Reading a minibinder interface on a CHRD domain

A histidine marks this site, lying in a strand with two more histidines nearby and several loops around it. It belongs to our target, a CHRD domain-containing protein from Salinigranum, for which the sequence shown may be a single domain.

Target sequence: MSTRRTFLKTVGVGTIAATSLSTGVAARGKAGADLFAPLTSGETVPKVRSRATGTATFTADGDDLAYEVTLKNIVDVTQAHIHVGERGTTGGIVVTLIDFAPLSAPTGAGEDGTPQDPIVVSGTISDSDPELVASGVTVADLLANPAAYYVNVHTVDNQPGEIRGQLRAK

Starting binder, a three-helix miniprotein of 68 residues: DLAEPRAEYRWMRDQGRAVIEEHGASPEIREAFDRLSAAVDSDDDDGFLDKAREPNRRAYRLLLEALR

Predicted structure:
């Protein structure tokens, strides 16, 4: 049984520090990820026009995945998720990566209202997460068949999705 | 199909309504969310994404301004 620890997610300031701090991946990001999703508007369903881009990286951390989502040229982010679905399809939520809920300060803005660019959010995915339990998808499933899943980033202007990418093995 | 896009806009409508219920809101904000609800709950899929986008943007712009 994993020890339950309180980890704070930082909302709207460009970084959420979670359990991933022990990995030190920020300095070595391009060599250490086990899964990767490049995020563009060209992959969205339905398609949208946006200059936003991003990446999501996922690194094995014991039985969990530590993740980091980096978003550029994007405002008013509401959520980001992993969804089940092949390229060109849509499907249900597997797990939430970013939740800036409507009550939070507008995403992409700093404390003084200036835009944050890039936005960086990190955290950990565990098979014990209620969303993974509800979806029936495990960390092992994500690692075994990444192309069946995608990352989608939602914004106020494009709530069905502004940028998207399938998971890939590194 | 539009099932997932509809679910996303319904989620936004429901989150905003929960804020309004808890904290109150001006008549203008309430009307904006009523218009969003009308778009989201429409049975007509034709043009749904265009019909939902602007009501959602307006409702949330007004709500976020009021919370600041």
């Amino acid at each position: 049984m994993s020890t339950r620890r309180t980890f704070l997610k930082t909302v709207g300031v460009g970084t959420i520090a979670a359990t991933s701090l022990s990995t030190g991946v920020a300095a070595r990001g391009k060599a250490g990820a086990d899964l990767f999703a490049p995020l563009t508007s060209g992959e969205t369903v339905p398609k949208v026009r946006s200059r936003a881009t991003g990446t999501a990286t996922f690194t094995a951390d014991g039985d969990d995945l530590a993740y980091e989502v980096t978003l550029k040229n994007i405002v008013d982010v509401t959520q980001a998720h992993i969804h089940v679905g092949e390229r060109g399809t849509t499907g249900g939520i597997v797990v939430t990566l970013i939740d800036f809920a409507p009550l939070s300060a507008p995403t992409g803005a700093g404390e003084d209202g200036t835009p944050q660019d890039p936005i960086v959010v990190s955290g950990t995915i565990s098979d014990s997460d209620p969303e993974l339990v509800a979806s029936g998808v495990t960390v092992a499933d994500l690692l075994a068949n990444p192309a069946a899943y995608y990352v989608n980033v939602h914004t106020v202007d494009n709530q069905p999705g502004e940028i998207r990418g399938q998971l890939r093995a590194k | 199909d539009l099932a997932e896009p509809r679910a996303e806009y319904r989620w936004m409508r429901d989150q905003g309504r929960a804020v309004i219920e808890e904290h109150g809101a001006s008549p203008e904000i309430r009307e904006a969310f009523d218009r969003l609800s009308a778009a989201v709950d429409s049975d007509d899929d034709d043009g749904f994404l265009d019909k939902a986008r602007e009501p959602n943007r307006r409702a949330y712009r007004l709500l976020l301004e009021a919370l600041r």

Every structure and every change in binding described here comes from computation, with nothing measured.

That histidine is the target's His154, and its companions are His81 and His83. In the starting model, the binder's first helix lays Glu8 against His154 and the target's loop residues Gln159 and Pro160, then runs on toward the target's Pro102 and Leu103. The binder's third helix meets the target's Val156 and Asp157. Each variant adds substitutions to the running best, initially the starting binder, and is compared with it.

1. Introduced together, tyrosine 9 to leucine and methionine 12 to phenylalanine are a large setback for predicted binding. Both lie in the first helix, where Tyr9 packs on the target's Gln159 and Pro160, and Met12 on its Thr78 and Gln159. The variant has no reliable placement on the target. Losing a flat ring beside a proline could hurt, as could replacing a flexible chain with a rigid ring, but we cannot separate the two.

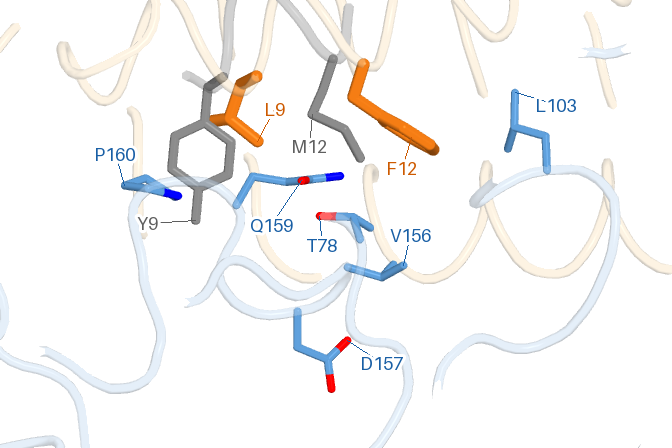
Tyrosine 9 to leucine and methionine 12 to phenylalanine near the target's Thr78, Gln159 and Pro160, with old side chains gray, new ones orange and target residues blue. Throughout, dashed lines are the polar contacts of just the one model drawn; only those that persist from model to model count as bonds in the text.

2. With arginine 61 to asparagine, the modelled association seems to improve. Neither side chain at this third-helix position keeps contact with the target, so the effect is presumably indirect. Elsewhere, the binder's Arg57 gains a salt bridge to the target's Asp76, Asn56 hydrogen-bonds to the target's Gln159, and Trp11 reaches the target's Thr78, while Met12 loses its packing. Asn61 enters the running best.

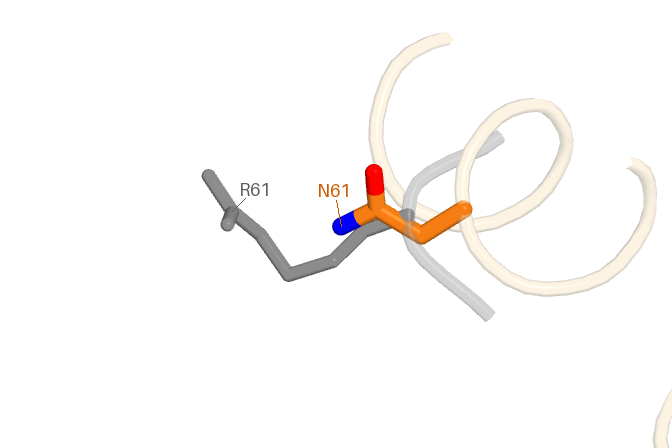
Arginine 61 to asparagine, with no target residue close enough to draw.

3. For glutamate 8 to glutamine with phenylalanine 33 to tyrosine, the predicted verdict is beneficial. Gln8 stays on the target's His154 and Gln159 but leaves Pro160, while position 33, in the second helix, is off the interface before and after. The binder's Tyr60 gains a hydrogen bond to the backbone of the target's Pro102, and Leu63 shifts from that proline to Leu103. Removing a charge from a packed position may help, though neither substitution is tested alone. Both are carried forward.

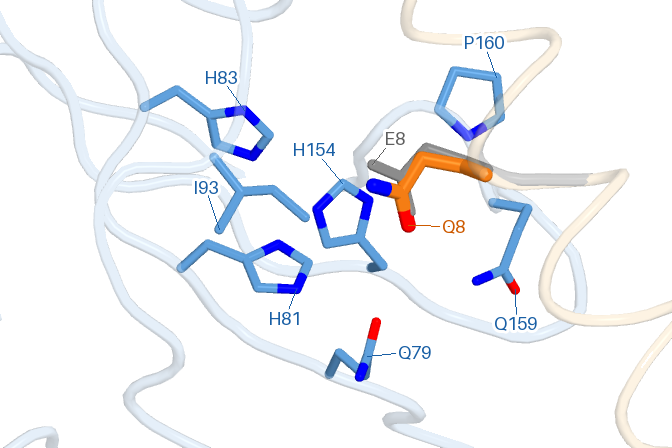
Glutamate 8 to glutamine beside the target's His81, His83, His154, Gln159 and Pro160.

4. In this binder, proline 5 to threonine and methionine 12 to alanine are a major setback for computed binding. Thr5, in the first helix, packs on the target's Pro160 as the proline does. Met12 by now spans the target's Thr78, Pro102 and Gln159, but alanine reaches only Gln159, and the binder's Tyr60 and Leu63 also lose interactions. A gap left by the smaller side chain is a plausible cause, although Thr5 may contribute.

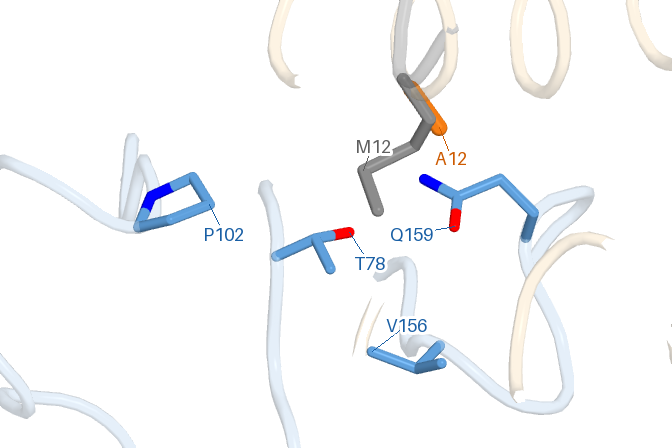
Methionine 12 to alanine among the target's Thr78, Pro102, Val156 and Gln159.

5. With glutamate 4 to aspartate, valine 19 to alanine and phenylalanine 48 to tyrosine, the predicted association deteriorates sharply. Glu4, early in the first helix, rests on the target's His83 and Thr90, whereas aspartate, one methylene shorter, holds no contact. Ala19 still meets the target's Leu103 with less nonpolar surface than valine, and position 48 in the third helix stays off the interface. Either shortening could explain the loss.

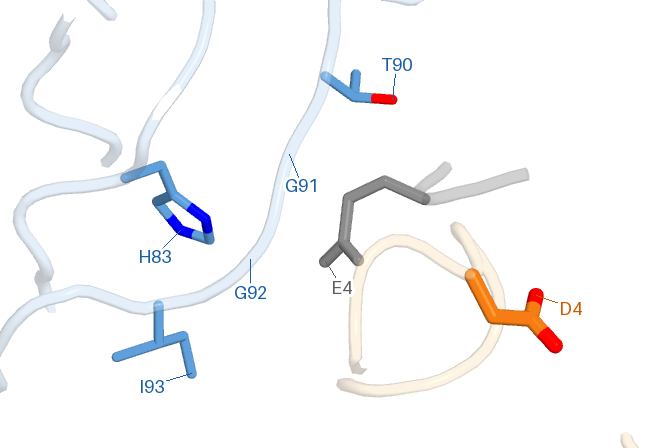
Glutamate 4 to aspartate near the target's His83 and its loop from Thr90 to Ile93.

6. The verdict on tyrosine 60 to isoleucine is strongly detrimental to predicted binding. From the third helix, Tyr60 packs on the target's Pro102 and Val156 and hydrogen-bonds to the Pro102 backbone. Isoleucine keeps only Val156. Because this substitution comes alone, we can assign the loss to it, and the likely reason is that a short, branched chain with no hydroxyl cannot bridge the two target loops.

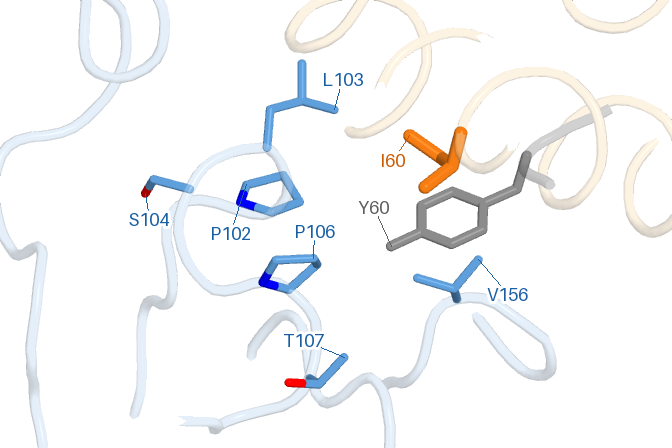
Tyrosine 60 to isoleucine beside the target's Pro102, Leu103 and Val156.

7. Introduced as a set, glutamine 8 to methionine, glycine 16 to tyrosine and proline 55 to alanine are an improvement for predicted binding. Met8 keeps the target's His154 and Gln159, adds nonpolar packing on Ile93, and makes a backbone hydrogen bond with Gln159. In the first helix, Tyr16 packs on the target's Leu103, which glycine does not reach. Position 55 makes no contact, but replacing glycine and proline generally steadies helices. The binder's Tyr60 gives up both its packing and its hydrogen bond at the target's Pro102, so that bond appears dispensable. All three substitutions join the running best, with the credit undivided.

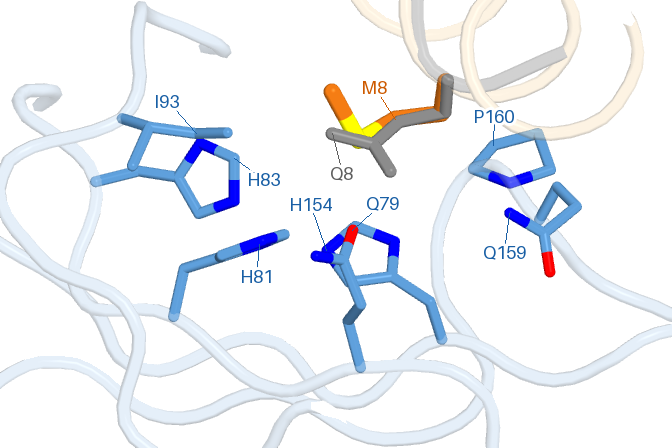
Glutamine 8 to methionine beside the target's Ile93, His154, Gln159 and Pro160.

8. With glutamate 4 to glutamine, proline 5 to threonine and leucine 67 to glycine, the modelled association seems to weaken greatly. Gln4 keeps the target's Thr90 and Gly91 and hydrogen-bonds to the Gly91 backbone, but leaves His83. Thr5 again retains the target's Pro160. At the end of the third helix, glycine removes Leu67's packing on the target's Leu103, and the binder's Tyr16 and Tyr60 move from that leucine to Pro102. Uncovering Leu103 may be costly, though either of the other substitutions could matter too.

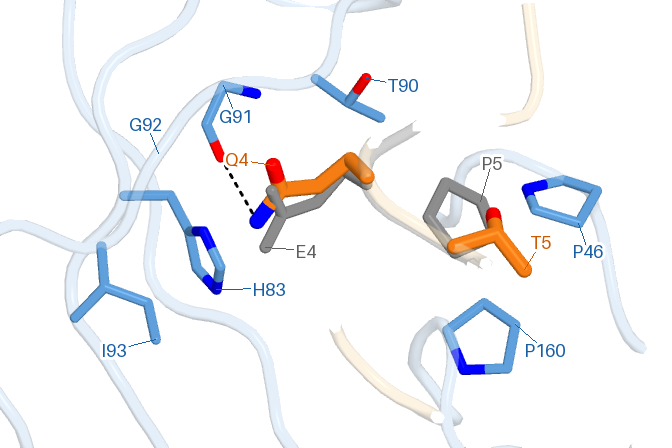
Glutamate 4 to glutamine and proline 5 to threonine near the target's His83, Thr90, Gly91 and Pro160.

9. For methionine 8 to arginine, glutamate 54 to tyrosine and leucine 64 to arginine, the computed verdict is highly detrimental. The model no longer settles on a binding arrangement. In the running best, Met8 lies against the target's Ile93, His154 and Gln159, while in the third helix Glu54 makes no contact and Leu64 only grazes the target's Leu103. A long, positively charged side chain at the closely packed position 8 is the natural suspect, but this remains an inference.

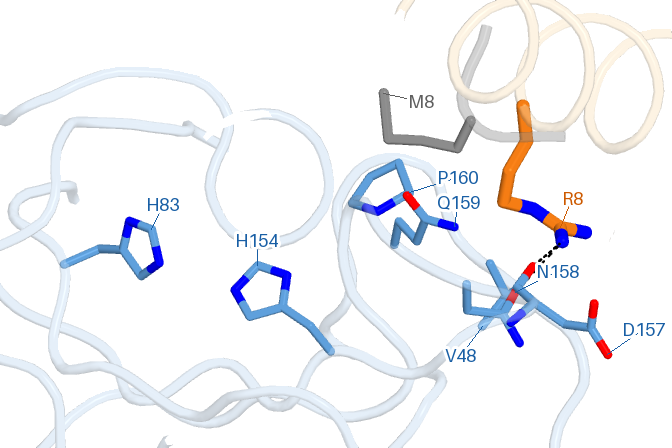
Methionine 8 to arginine near the target's His83, His154, Gln159 and Pro160.

10. Together, glutamate 4 to lysine, leucine 63 to valine and leucine 67 to methionine are a severe setback for predicted binding. No dependable complex emerges, so we have only the old contacts to reason from. Lysine reverses the charge beside the target's His83, Thr90 and Gly91, and the other substitutions reshape two third-helix leucines that pack on the target's Leu103. Both ends of the interface are altered at once.

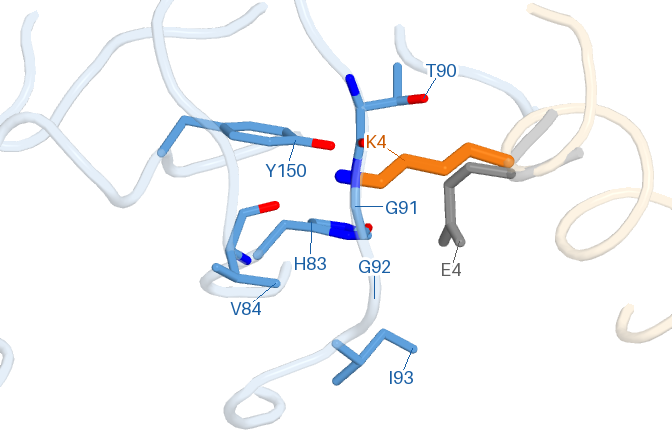
Glutamate 4 to lysine, with the variant laid onto the earlier design's pose, near the target's His83, Thr90 and Gly91.

11. With leucine 49 to arginine and leucine 63 to tyrosine, the predicted association seems to deteriorate badly. These third-helix leucines pack on the target's Pro46 and Leu103 respectively, and the variant cannot be placed with confidence. Arginine brings charge to a nonpolar contact and tyrosine brings a bulkier ring, so either might fit poorly.

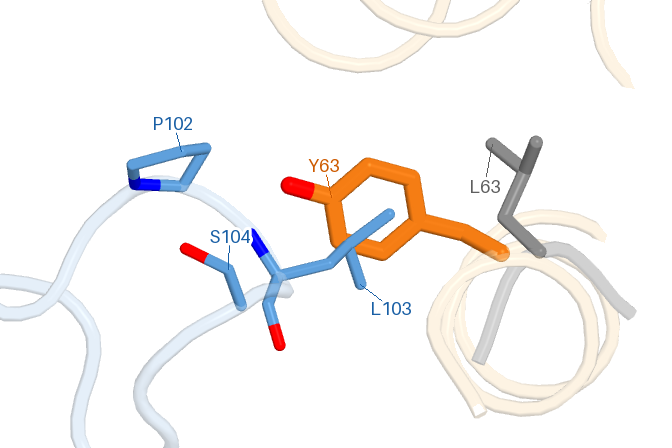
Leucine 63 to tyrosine, with the variant laid onto the earlier design's pose, beside the target's Pro102, Leu103 and Ser104.

12. On glutamate 4 to lysine with tyrosine 60 to methionine, the modelled verdict is very unfavorable. Again the binder's position is uncertain. The variant repeats the charge reversal near the target's His83 and removes the ring that now lies across the target's Leu103 and Val156. This agrees with the isoleucine result at position 60, although Lys4 prevents us from judging methionine by itself.

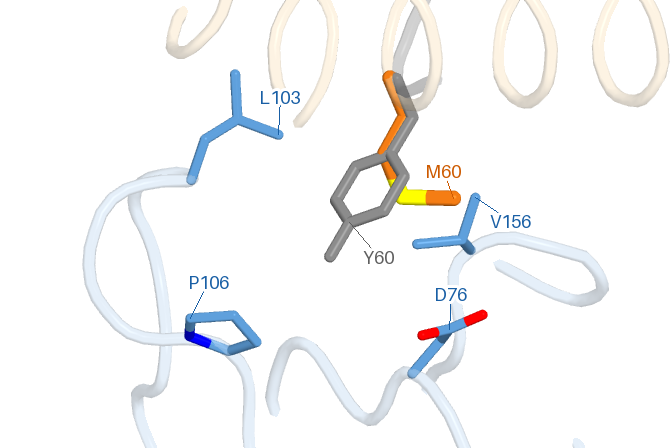
Tyrosine 60 to methionine, with the variant laid onto the earlier design's pose, near the target's Asp76, Leu103 and Val156.

13. Introduced into this binder, methionine 8 to glutamine is a neutral change for predicted binding. Glutamine gives up the target's Ile93 and the backbone hydrogen bond with Gln159, but packs on His154, Gln159 and Pro160 and hydrogen-bonds to His154. Two uncharged, unbranched chains of similar length seem to serve equally well. This suggests that the gain in variant 7 owes more to positions 16 or 55. Met8 stays in the running best.

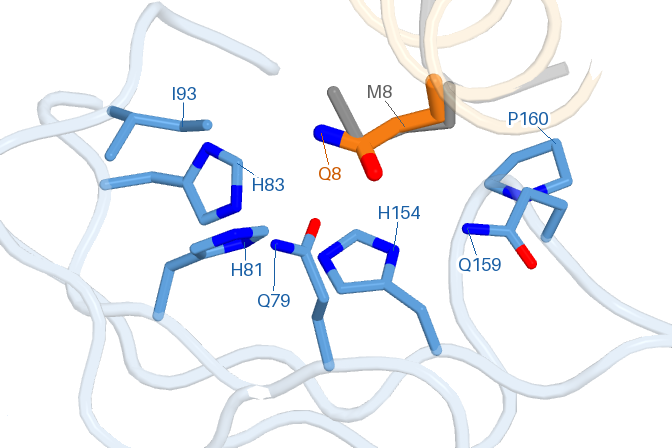
Methionine 8 to glutamine beside the target's Ile93, His154, Gln159 and Pro160.

14. With glutamate 4 to aspartate, methionine 8 to isoleucine and arginine 57 to serine, the computed association worsens markedly. The binder adopts a different pose. Asp4 has no lasting contact, and Ile8 leaves the target's His154 region for Thr78 and Gln79. Serine cannot reproduce Arg57's salt bridges to the target's Asp76 and Asp157, and instead lies by its Ile93 and hydrogen-bonds to its Glu131. Losing several anchors together probably lets the binder shift.

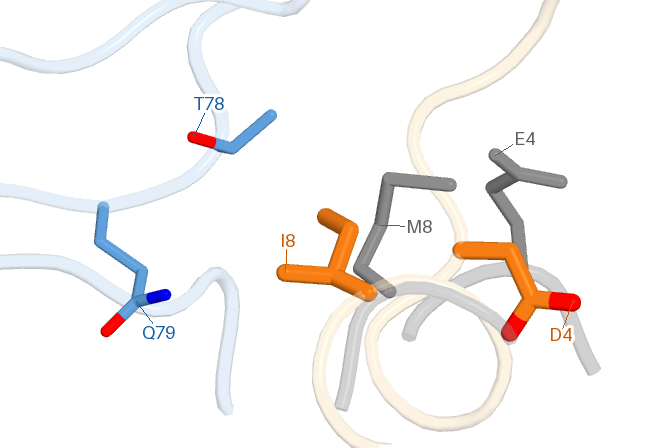
Methionine 8 to isoleucine and glutamate 4 to aspartate, with the old binder laid onto the new pose, near the target's Thr78 and Gln79.

15. For tyrosine 16 to leucine, the predicted verdict is inconsequential. Leucine only brushes the target's Leu103, on which tyrosine packs, and the binder's Trp11 takes over from Met12 at the target's Thr78. The ring at position 16 therefore seems optional, perhaps because other binder residues already surround Leu103. The running best keeps Tyr16.

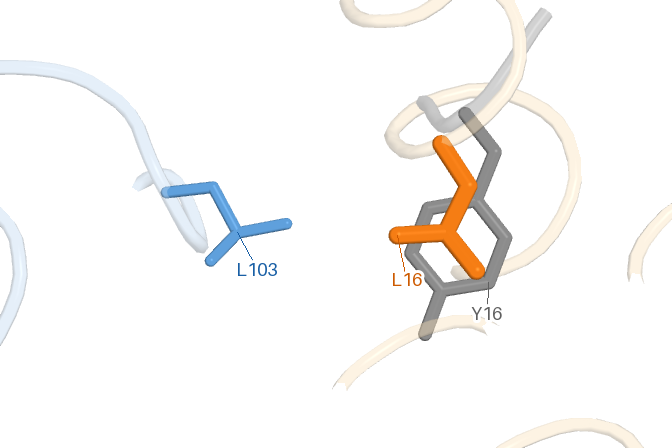
Tyrosine 16 to leucine beside the target's Leu103.

16. Introduced together, glutamate 4 to aspartate, glutamine 15 to tyrosine and leucine 49 to phenylalanine are a large setback for predicted binding. In the first helix, Gln15 only skims the target's Pro102, whereas Tyr15 packs on Pro102 and Leu103 and hydrogen-bonds to the Leu103 backbone. Phe49 keeps the target's Pro46 and adds Pro160. Yet Asp4 once more loses its contacts, and the binder's Met8 trades the target's Ile93 for His81. Aspartate is the recurring suspect, though it is never tested alone, and added contacts evidently do not guarantee a better design.

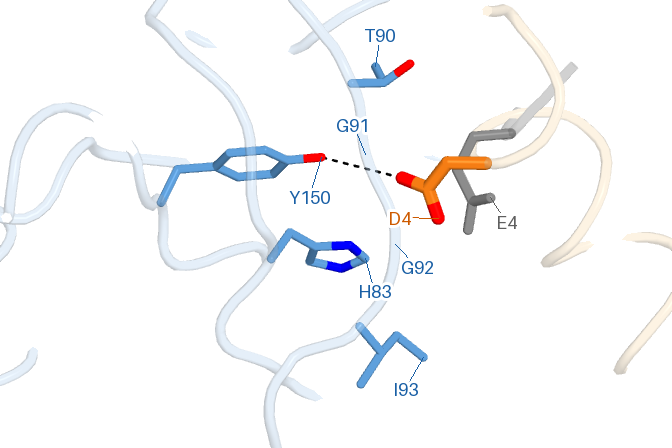
Glutamate 4 to aspartate near the target's His83, Thr90, Gly91 and Ile93.

The overall best is variant 7, which differs from the start at Met8, Tyr16, Tyr33, Ala55 and Asn61. It is predicted to bind far better than the starting design, and its interface is modelled with confidence.

Final binder: DLAEPRAMYRWMRDQYRAVIEEHGASPEIREAYDRLSAAVDSDDDDGFLDKAREANRRAYNLLLEALR

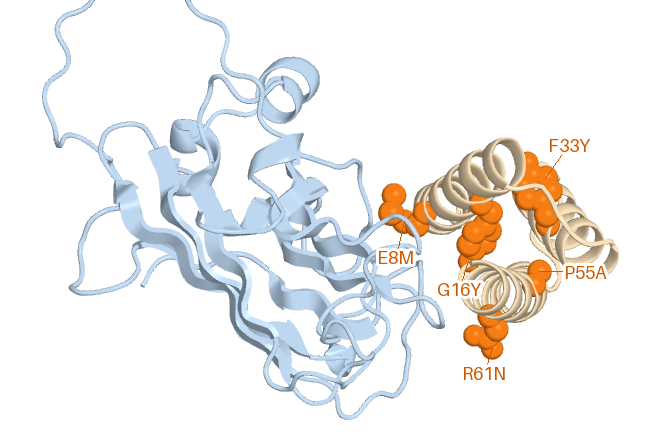
The whole final complex, with the target pale blue, the binder pale orange and the side chains that differ from the start as orange spheres.

What does this target want? On the binder's first helix, the predictions favor an uncharged, unbranched methionine or glutamine at position 8, against the target's His154 and Gln159. They favor keeping Glu4, long enough to reach the target's His83 and Thr90, with Pro5 and Tyr9 on the target's Pro160 and Met12 between its Thr78 and Gln159. Position 16 accepts tyrosine or leucine.

On the third helix, the clearest preference is for Tyr60, whose ring spans the target's Leu103 and Val156. The favored designs also hold the target's Asp76 and Asp157 with Arg57, touch its Pro46 with Leu49, and surround its Leu103 with nonpolar side chains from Val19, Leu63 and Leu67. Away from the interface, Asn61 is preferred to arginine.

The predictions argue most directly against isoleucine at position 60. They also caution against shortening positions 4, 12, 57 or 67, placing positive charge at 4, 8 or 49, and adding rings at 12 or 63, though each of these warnings rests on variants carrying several substitutions.